Mutating a nanobody against an antitoxin

Target, an antitoxin: MYKIVMNWQERIVVDPKTLAGKPVVKGTRIAVEFVLDLLANGWHEPEILQNYPRLTHEDIQACLRYATALIKSERVYPIKVLQEGI

Starting nanobody binder (both chains are numbered sequentially, without an antibody scheme): EVQLVESGGGLVQPGGSLRLSCAASGRAFLYLNTGWFRQAPGKGRELVASIELVDGSTYYPDSVEGRFTISRDNAKRMVYLQMNSLRAEDTAVYYCAAWAVGEDPSEVQYWGQGTQVTVSS

Predicted complex (target, then binder):
Amino acid sequence: MYKIVMNWQERIVVDPKTLAGKPVVKGTRIAVEFVLDLLANGWHEPEILQNYPRLTHEDIQACLRYATALIKSERVYPIKVLQEGI
Amino acid sequence: EVQLVESGGGLVQPGGSLRLSCAASGRAFLYLNTGWFRQAPGKGRELVASIELVDGSTYYPDSVEGRFTISRDNAKRMVYLQMNSLRAEDTAVYYCAAWAVGEDPSEVQYWGQGTQVTVSS
Repeated sequence: MYKIVMNWQERIVVDPKTLAGKPVVKGTRIAVEFVLDLLANGWHEPEILQNYPRLTHEDIQACLRYATALIKSERVYPIKVLQEGI
Repeated sequence: EVQLVESGGGLVQPGGSLRLSCAASGRAFLYLNTGWFRQAPGKGRELVASIELVDGSTYYPDSVEGRFTISRDNAKRMVYLQMNSLRAEDTAVYYCAAWAVGEDPSEVQYWGQGTQVTVSS
């Protein structure tokens, strides 16, 4: 495990001691994947902030940047049927 | 916004059963934790059942464990409380409640108006 000090990474925490190690928004128990699911289901930021008052605009952006960093690091293969991203 | 409307309360004999229903409106309901609270006369509201949205795990205090069962049906936007083996001390107003994923039940965001349950011989 390593630590990268970037603006969005300061808002996302991962505990390598847990077997599941889900990334969450710092200071909350809200998983990054949950925020991404809200966005994918058509939620706009104002609705998210209204229903999850511990989240900020910067936290939502951090979730998106986390996903982007994972995609870039894992490299999406142009494959016949190898895999969906992991 | 979310609106919650309870039904199914009433008068029942000790040892009897009731099923409470909570109809929810608003799509935000599909992304919230839900639960049931009750308030007996002269007491504060207490949680009697909750169900976590993300993994479906449930919680019951010892006073109702084994007698009450919470369930939810997202397609119908309903939350249910099945109450069995009712006792006089279960007499209270029962409230449907919802709160954000990531919060515990002390941070309720949406309350129903309540439905009266009276257990009397």

Every structure and binding effect described here was predicted by computer, and none was measured.

Trial 1 made L53M and G102R in the starting design, the first baseline. Binder L53, in CDR2, packed against target F34, and the backbone of G102, in CDR3, hydrogen-bonded to target R29. The computed effect on binding was strongly negative. No reliable pose emerged. An arginine beside the target's own arginine may have been repelled, although the methionine could also have contributed.

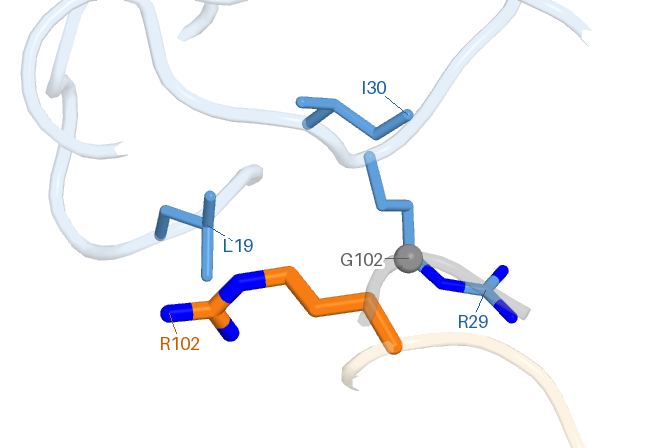
G102R near target L19, R29 and I30, with the old side chain gray, the new one orange and target residues blue. Only one of the repeated predictions is pictured each time, with dashes for its possible hydrogen bonds; the text follows the consensus of the predictions, so the two can differ.

Trial 2 combined G102D with Y110I, also in CDR3, where the tyrosine hydrogen-bonded to target N51. Predicted affinity fell far below the baseline, and the binder could not be placed with confidence. Isoleucine cannot make a side-chain hydrogen bond. Since designs with either charge at 102 fared poorly, glycine's small size or backbone freedom may have mattered more than charge.

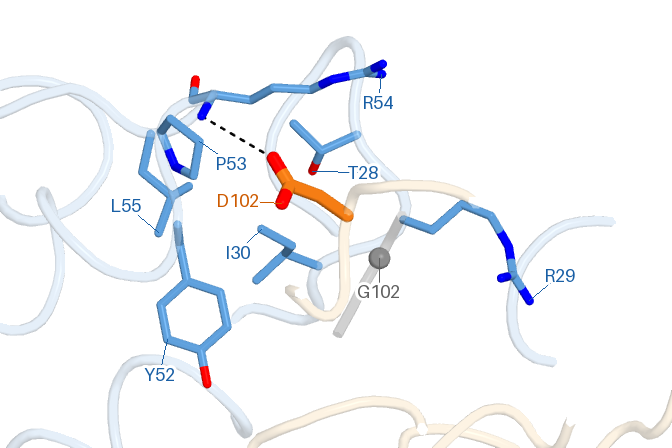
G102D with target residues including R29, I30, Y52 and R54.

Trial 3 made V101W and D104Y in CDR3. The valine lay against target F34, while the aspartate only grazed target R29. With these mutations, binding was expected to decrease sharply. The pose was uncertain, and two large rings may have been more than this stretch of loop could accommodate.

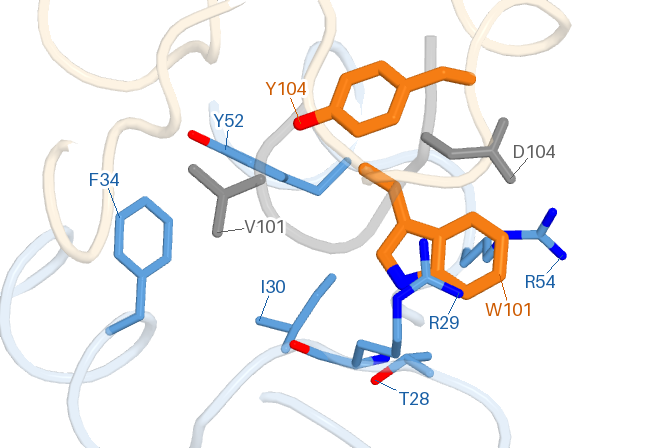
V101W and D104Y laid onto the earlier design's pose, near target R29, F34, Y52 and R54.

Trial 4 paired R27L with D104N, at the position grazing target R29. R27, in CDR1, formed a salt bridge with target E47, packed on W43 and hydrogen-bonded to the backbone of N41 and G42. The prediction was a large regression from the baseline, with no dependable pose. Leucine could supply neither the charge nor those hydrogen bonds, a plausible cause, though D104N also removed a charge.

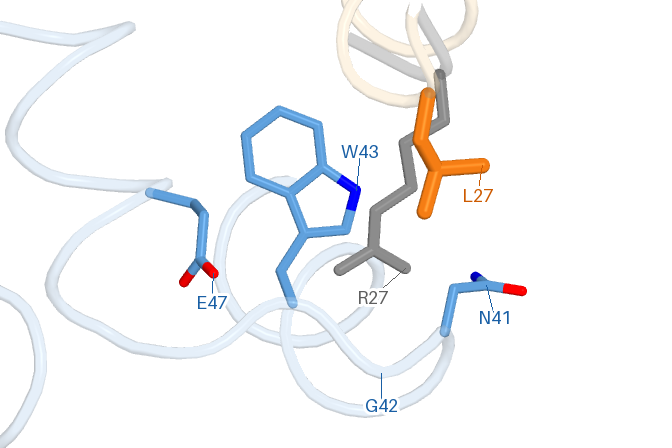
R27L with target N41, G42, W43 and E47.

Trial 5 made V54F and E103D. Binder V54, in CDR2, touched target F34, and E103, in CDR3, packed against target R54 and formed a salt bridge with it. The pair was computed to be negative for binding. The model did not settle on a pose. Aspartate kept the charge with a shorter reach, whereas phenylalanine added considerable bulk that may have crowded target F34.

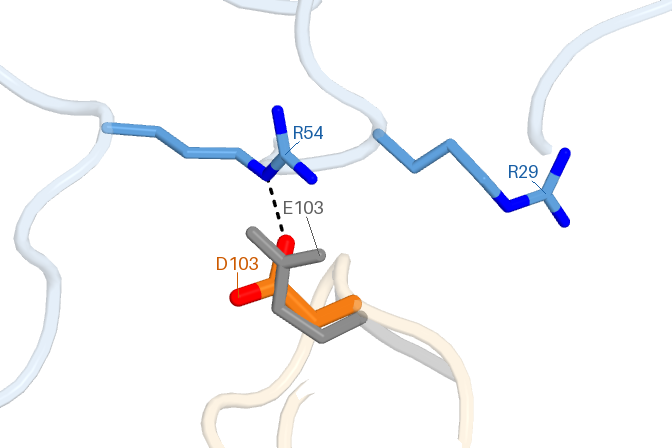
E103D with target R29 and R54.

Trial 6 tested Y31R and A100G. Y31, in CDR1, packed among target F34, L38, N41 and W43, and its backbone hydrogen-bonded to target Y52. A100, in CDR3, rested on that same Y52. Modelled affinity dropped steeply, and no trustworthy pose was found. A charged arginine probably suited the largely hydrophobic patch poorly, and glycine removed the methyl group that had met Y52.

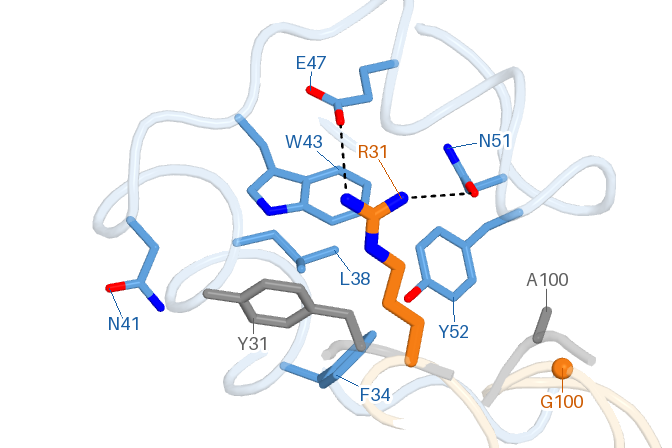
Y31R and A100G with target residues including F34, L38, W43 and Y52.

Trial 7 combined V101P with E103D, changing the residues that met target F34 and R54, respectively. Binding was expected to fall well below the baseline. The binder's placement was unresolved. Proline restricts the backbone and lacks an amide hydrogen, so it may have distorted CDR3.

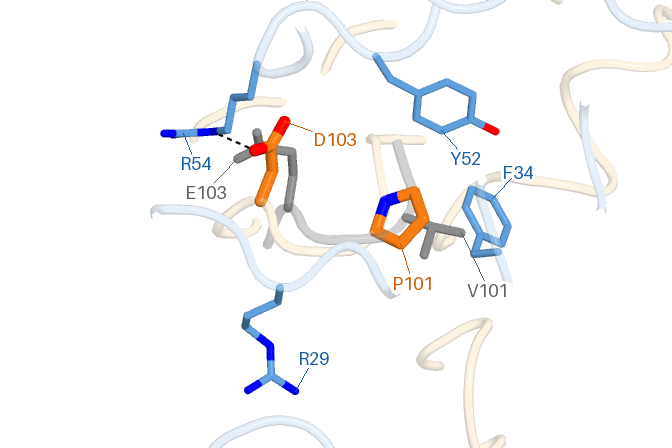
V101P and E103D with target R29, F34, Y52 and R54.

Trial 8 paired E103D, at the salt bridge to target R54, with Q109L in CDR3. The glutamine had hydrogen-bonded to the backbone of target N51. The prediction was a large improvement on the baseline. D103 kept both the salt bridge and the packing, while L109 exchanged the hydrogen bond for packing against target N51 and P53. A proline ring offers a nonpolar surface that suits leucine, a likely source of the gain, though neither mutation was tested alone. Aspartate was evidently acceptable at 103, which cast suspicion on V54F and V101P in the earlier pairs. Both mutations were carried into the new baseline.

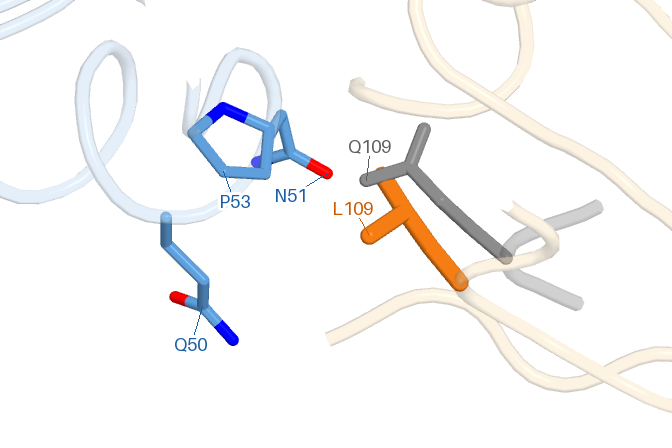
Q109L with target Q50, N51 and P53.

Trial 9 made Y31Q and V101I. In this baseline, Y31 packed on target F34, L38 and W43 and kept its backbone bond to Y52, while V101 touched target F34. The computed effect on binding was heavily negative, and the pose was unreliable. Glutamine gave up the aromatic surface, and even isoleucine's extra carbon may have been awkward at 101.

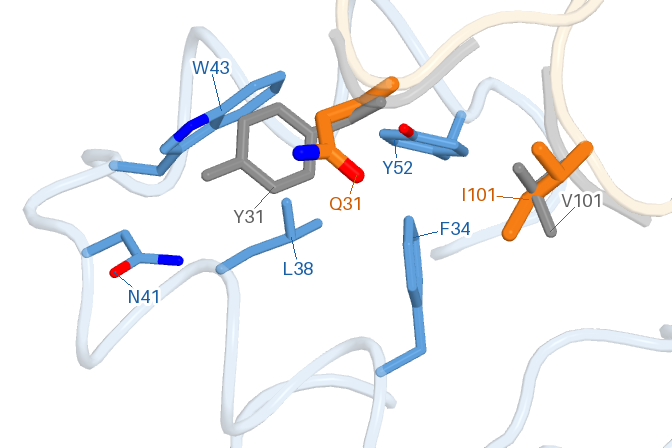
Y31Q and V101I with target F34, L38, N41, W43 and Y52.

Trial 10 combined Y31L, at the same hydrophobic patch, with L32T, whose leucine only brushed target N51 and Y52. Predicted affinity decreased greatly, leaving no convincing pose. Leucine at 31 was still nonpolar, so the patch may have needed a broad, flat ring as well as hydrophobicity. The smaller, more polar threonine could have shared the blame.

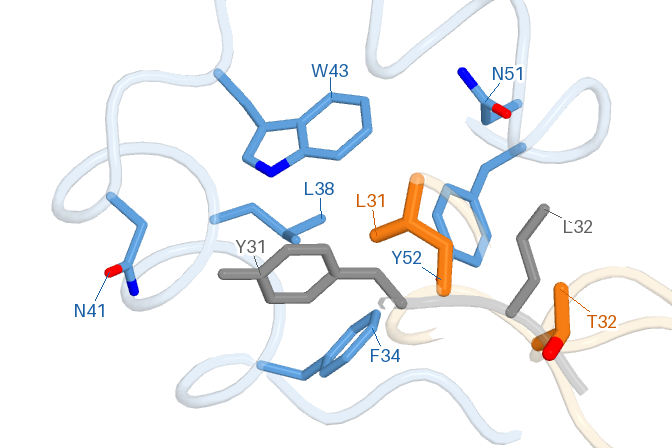
Y31L and L32T with target residues including F34, W43, N51 and Y52.

Trial 11 made Y31N and L109M, replacing the ring against target F34, L38 and W43 and the leucine against target N51 and P53. Binding was expected to weaken markedly. No pose could be trusted. Methionine preserved the nonpolar character of 109, making the small, polar asparagine the likelier cause.

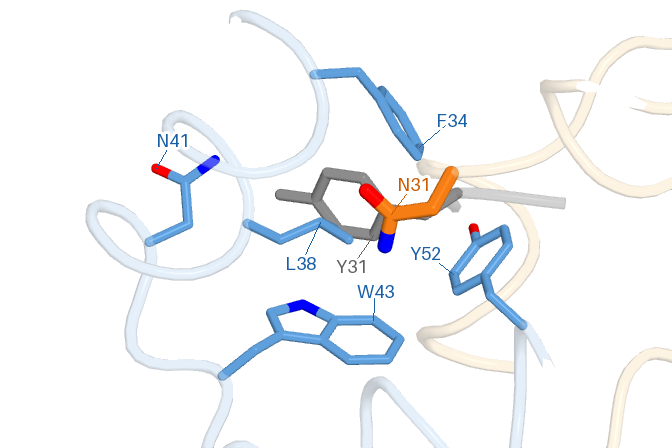
Y31N with target F34, L38, N41, W43 and Y52.

Trial 12 tested L32Q and L109Q. L32 lay lightly against target N51 and Y52, and L109 packed on target N51 and P53. The model indicated a large regression. Q109 regained its hydrogen bond to the N51 backbone but lost the packing, Q32 made no lasting contact, and binder L53 lost its contact with target F34. This fitted the idea that packing served position 109 better than a hydrogen bond, although L32Q clouded the comparison.

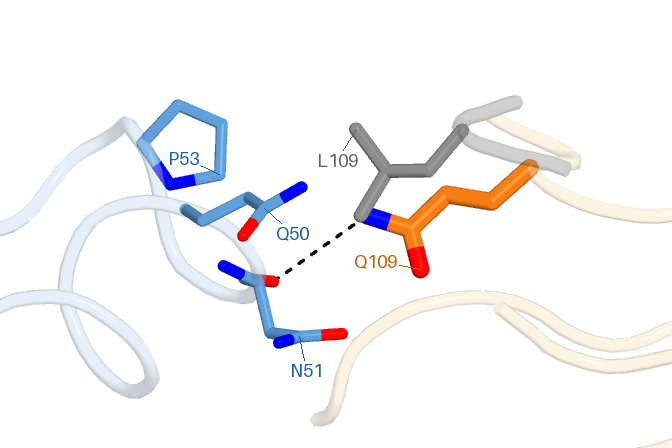
L109Q with target Q50, N51 and P53.

Trial 13 made Y31W and A100S. The tyrosine sat against target F34, L38 and W43, and the alanine against target Y52. The pair was computed to be positive for binding. W31 kept the tyrosine's contacts, including the backbone bond to Y52, and also reached target D37 and N41. S100 still packed on Y52 and added a hydrogen bond to the backbone of target N51. Binder L32 and V101 now packed on Y52 too, and the V101 backbone hydrogen-bonded to it. The larger ring probably covered the patch more fully, while the small hydroxyl may have steadied CDR3. Both mutations joined the baseline.

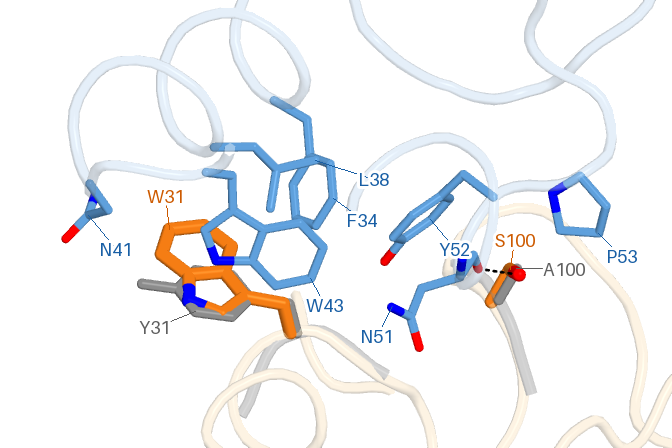
Y31W and A100S with target residues including F34, L38, W43, N51 and Y52.

Trial 14 paired D55E, in CDR2, with S100A. D55 had no persistent target contact, whereas S100 bonded to the backbone of target N51 and packed on Y52. Predicted affinity was much lower than the baseline's. E55 likewise made no stable contact. A100 kept the packing but lost the hydrogen bond, and the backbone bond from binder V101 to target Y52 also vanished. This suggested that the serine helped position its neighbor, though an indirect effect of D55E could not be excluded.

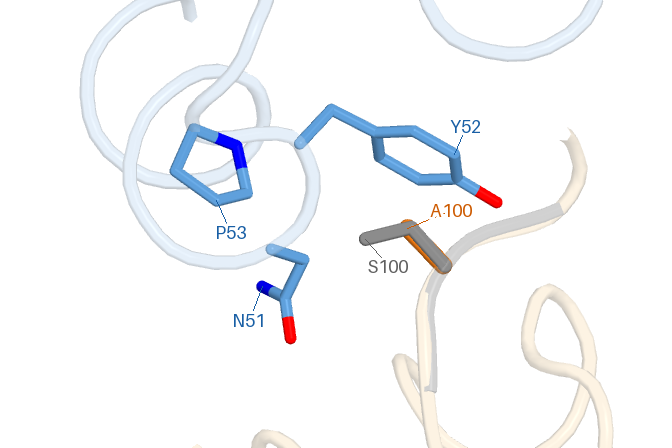
S100A with target N51, Y52 and P53.

Trial 15 made A28P, in CDR1, and Y110Q. A28 touched target W43, and Y110 both packed on and hydrogen-bonded to target N51. Binding was expected to decrease substantially. P28 kept the W43 contact and added one with N51, but Q110 no longer held the target. Glutamine can form hydrogen bonds, yet it may have lacked the ring's reach and rigidity. Proline may also have strained CDR1.

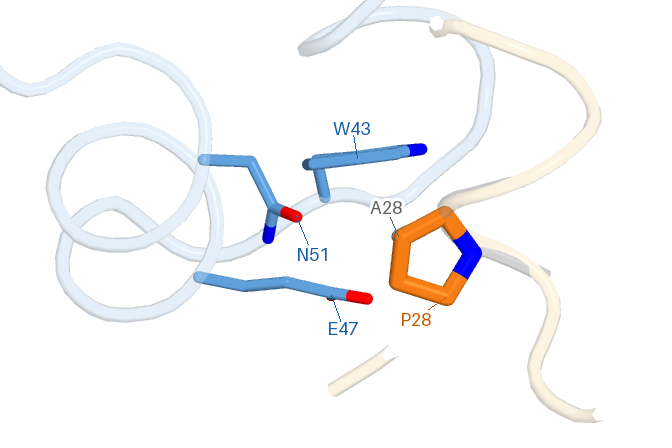
A28P with target W43, E47 and N51.

Trial 16 combined L32F and Y110F. The leucine packed on target Y52, and the tyrosine held target N51 through packing and a hydrogen bond. The prediction was a large step down from the baseline, without a credible pose. Phenylalanine at 110 kept the ring but lacked the hydroxyl, the probable hydrogen-bonding group, while at 32 it may have been too bulky.

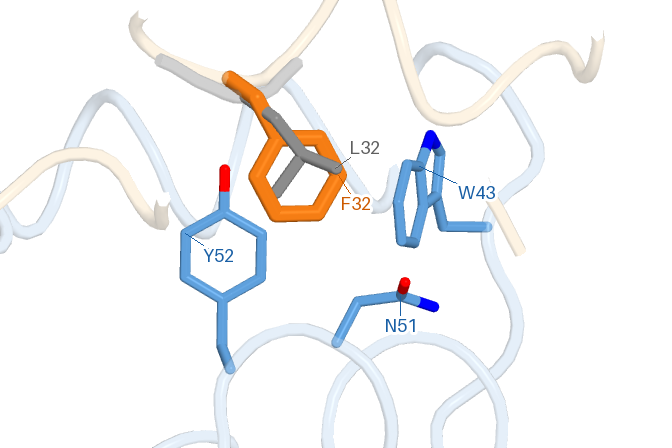
L32F with target W43, N51 and Y52.

The best design overall came from trial 13 and carried Y31W, A100S, E103D and Q109L. It was predicted to bind far better than the starting design, with moderate confidence in the modelled interface.

Its sequence was: EVQLVESGGGLVQPGGSLRLSCAASGRAFLWLNTGWFRQAPGKGRELVASIELVDGSTYYPDSVEGRFTISRDNAKRMVYLQMNSLRAEDTAVYYCAAWSVGDDPSEVLYWGQGTQVTVSS

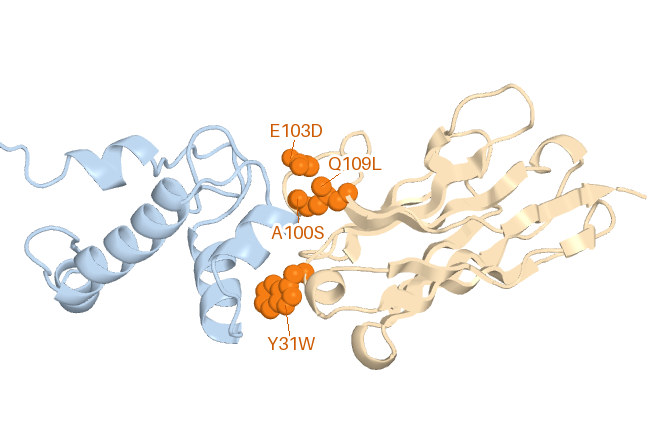
The final complex, with the target pale blue, the binder pale orange and side chains that differ from the start shown as orange spheres.

Because mutations came in pairs, the preferences at single positions remained inferences. The predictions favored a large aromatic side chain at binder position 31, with tryptophan in the best design spanning target F34, D37, L38, N41 and W43. Around target N51, Y52 and P53, they favored serine at 100 for a hydrogen bond to the target's backbone, leucine at 32 and 109 for packing, and tyrosine at 110 for both ring and hydroxyl. Complementary charges completed the interface, with binder R27 meeting target E47 and an acid at 103 meeting target R54. Binder A28 rested on target W43, and binder L53 and V101 on target F34.

The predictions argued against nonaromatic residues at 31, glutamine at 109, and replacing R27 or Y110. They also disfavored added bulk at 54 and 101, proline at 101, and a charged residue in place of G102.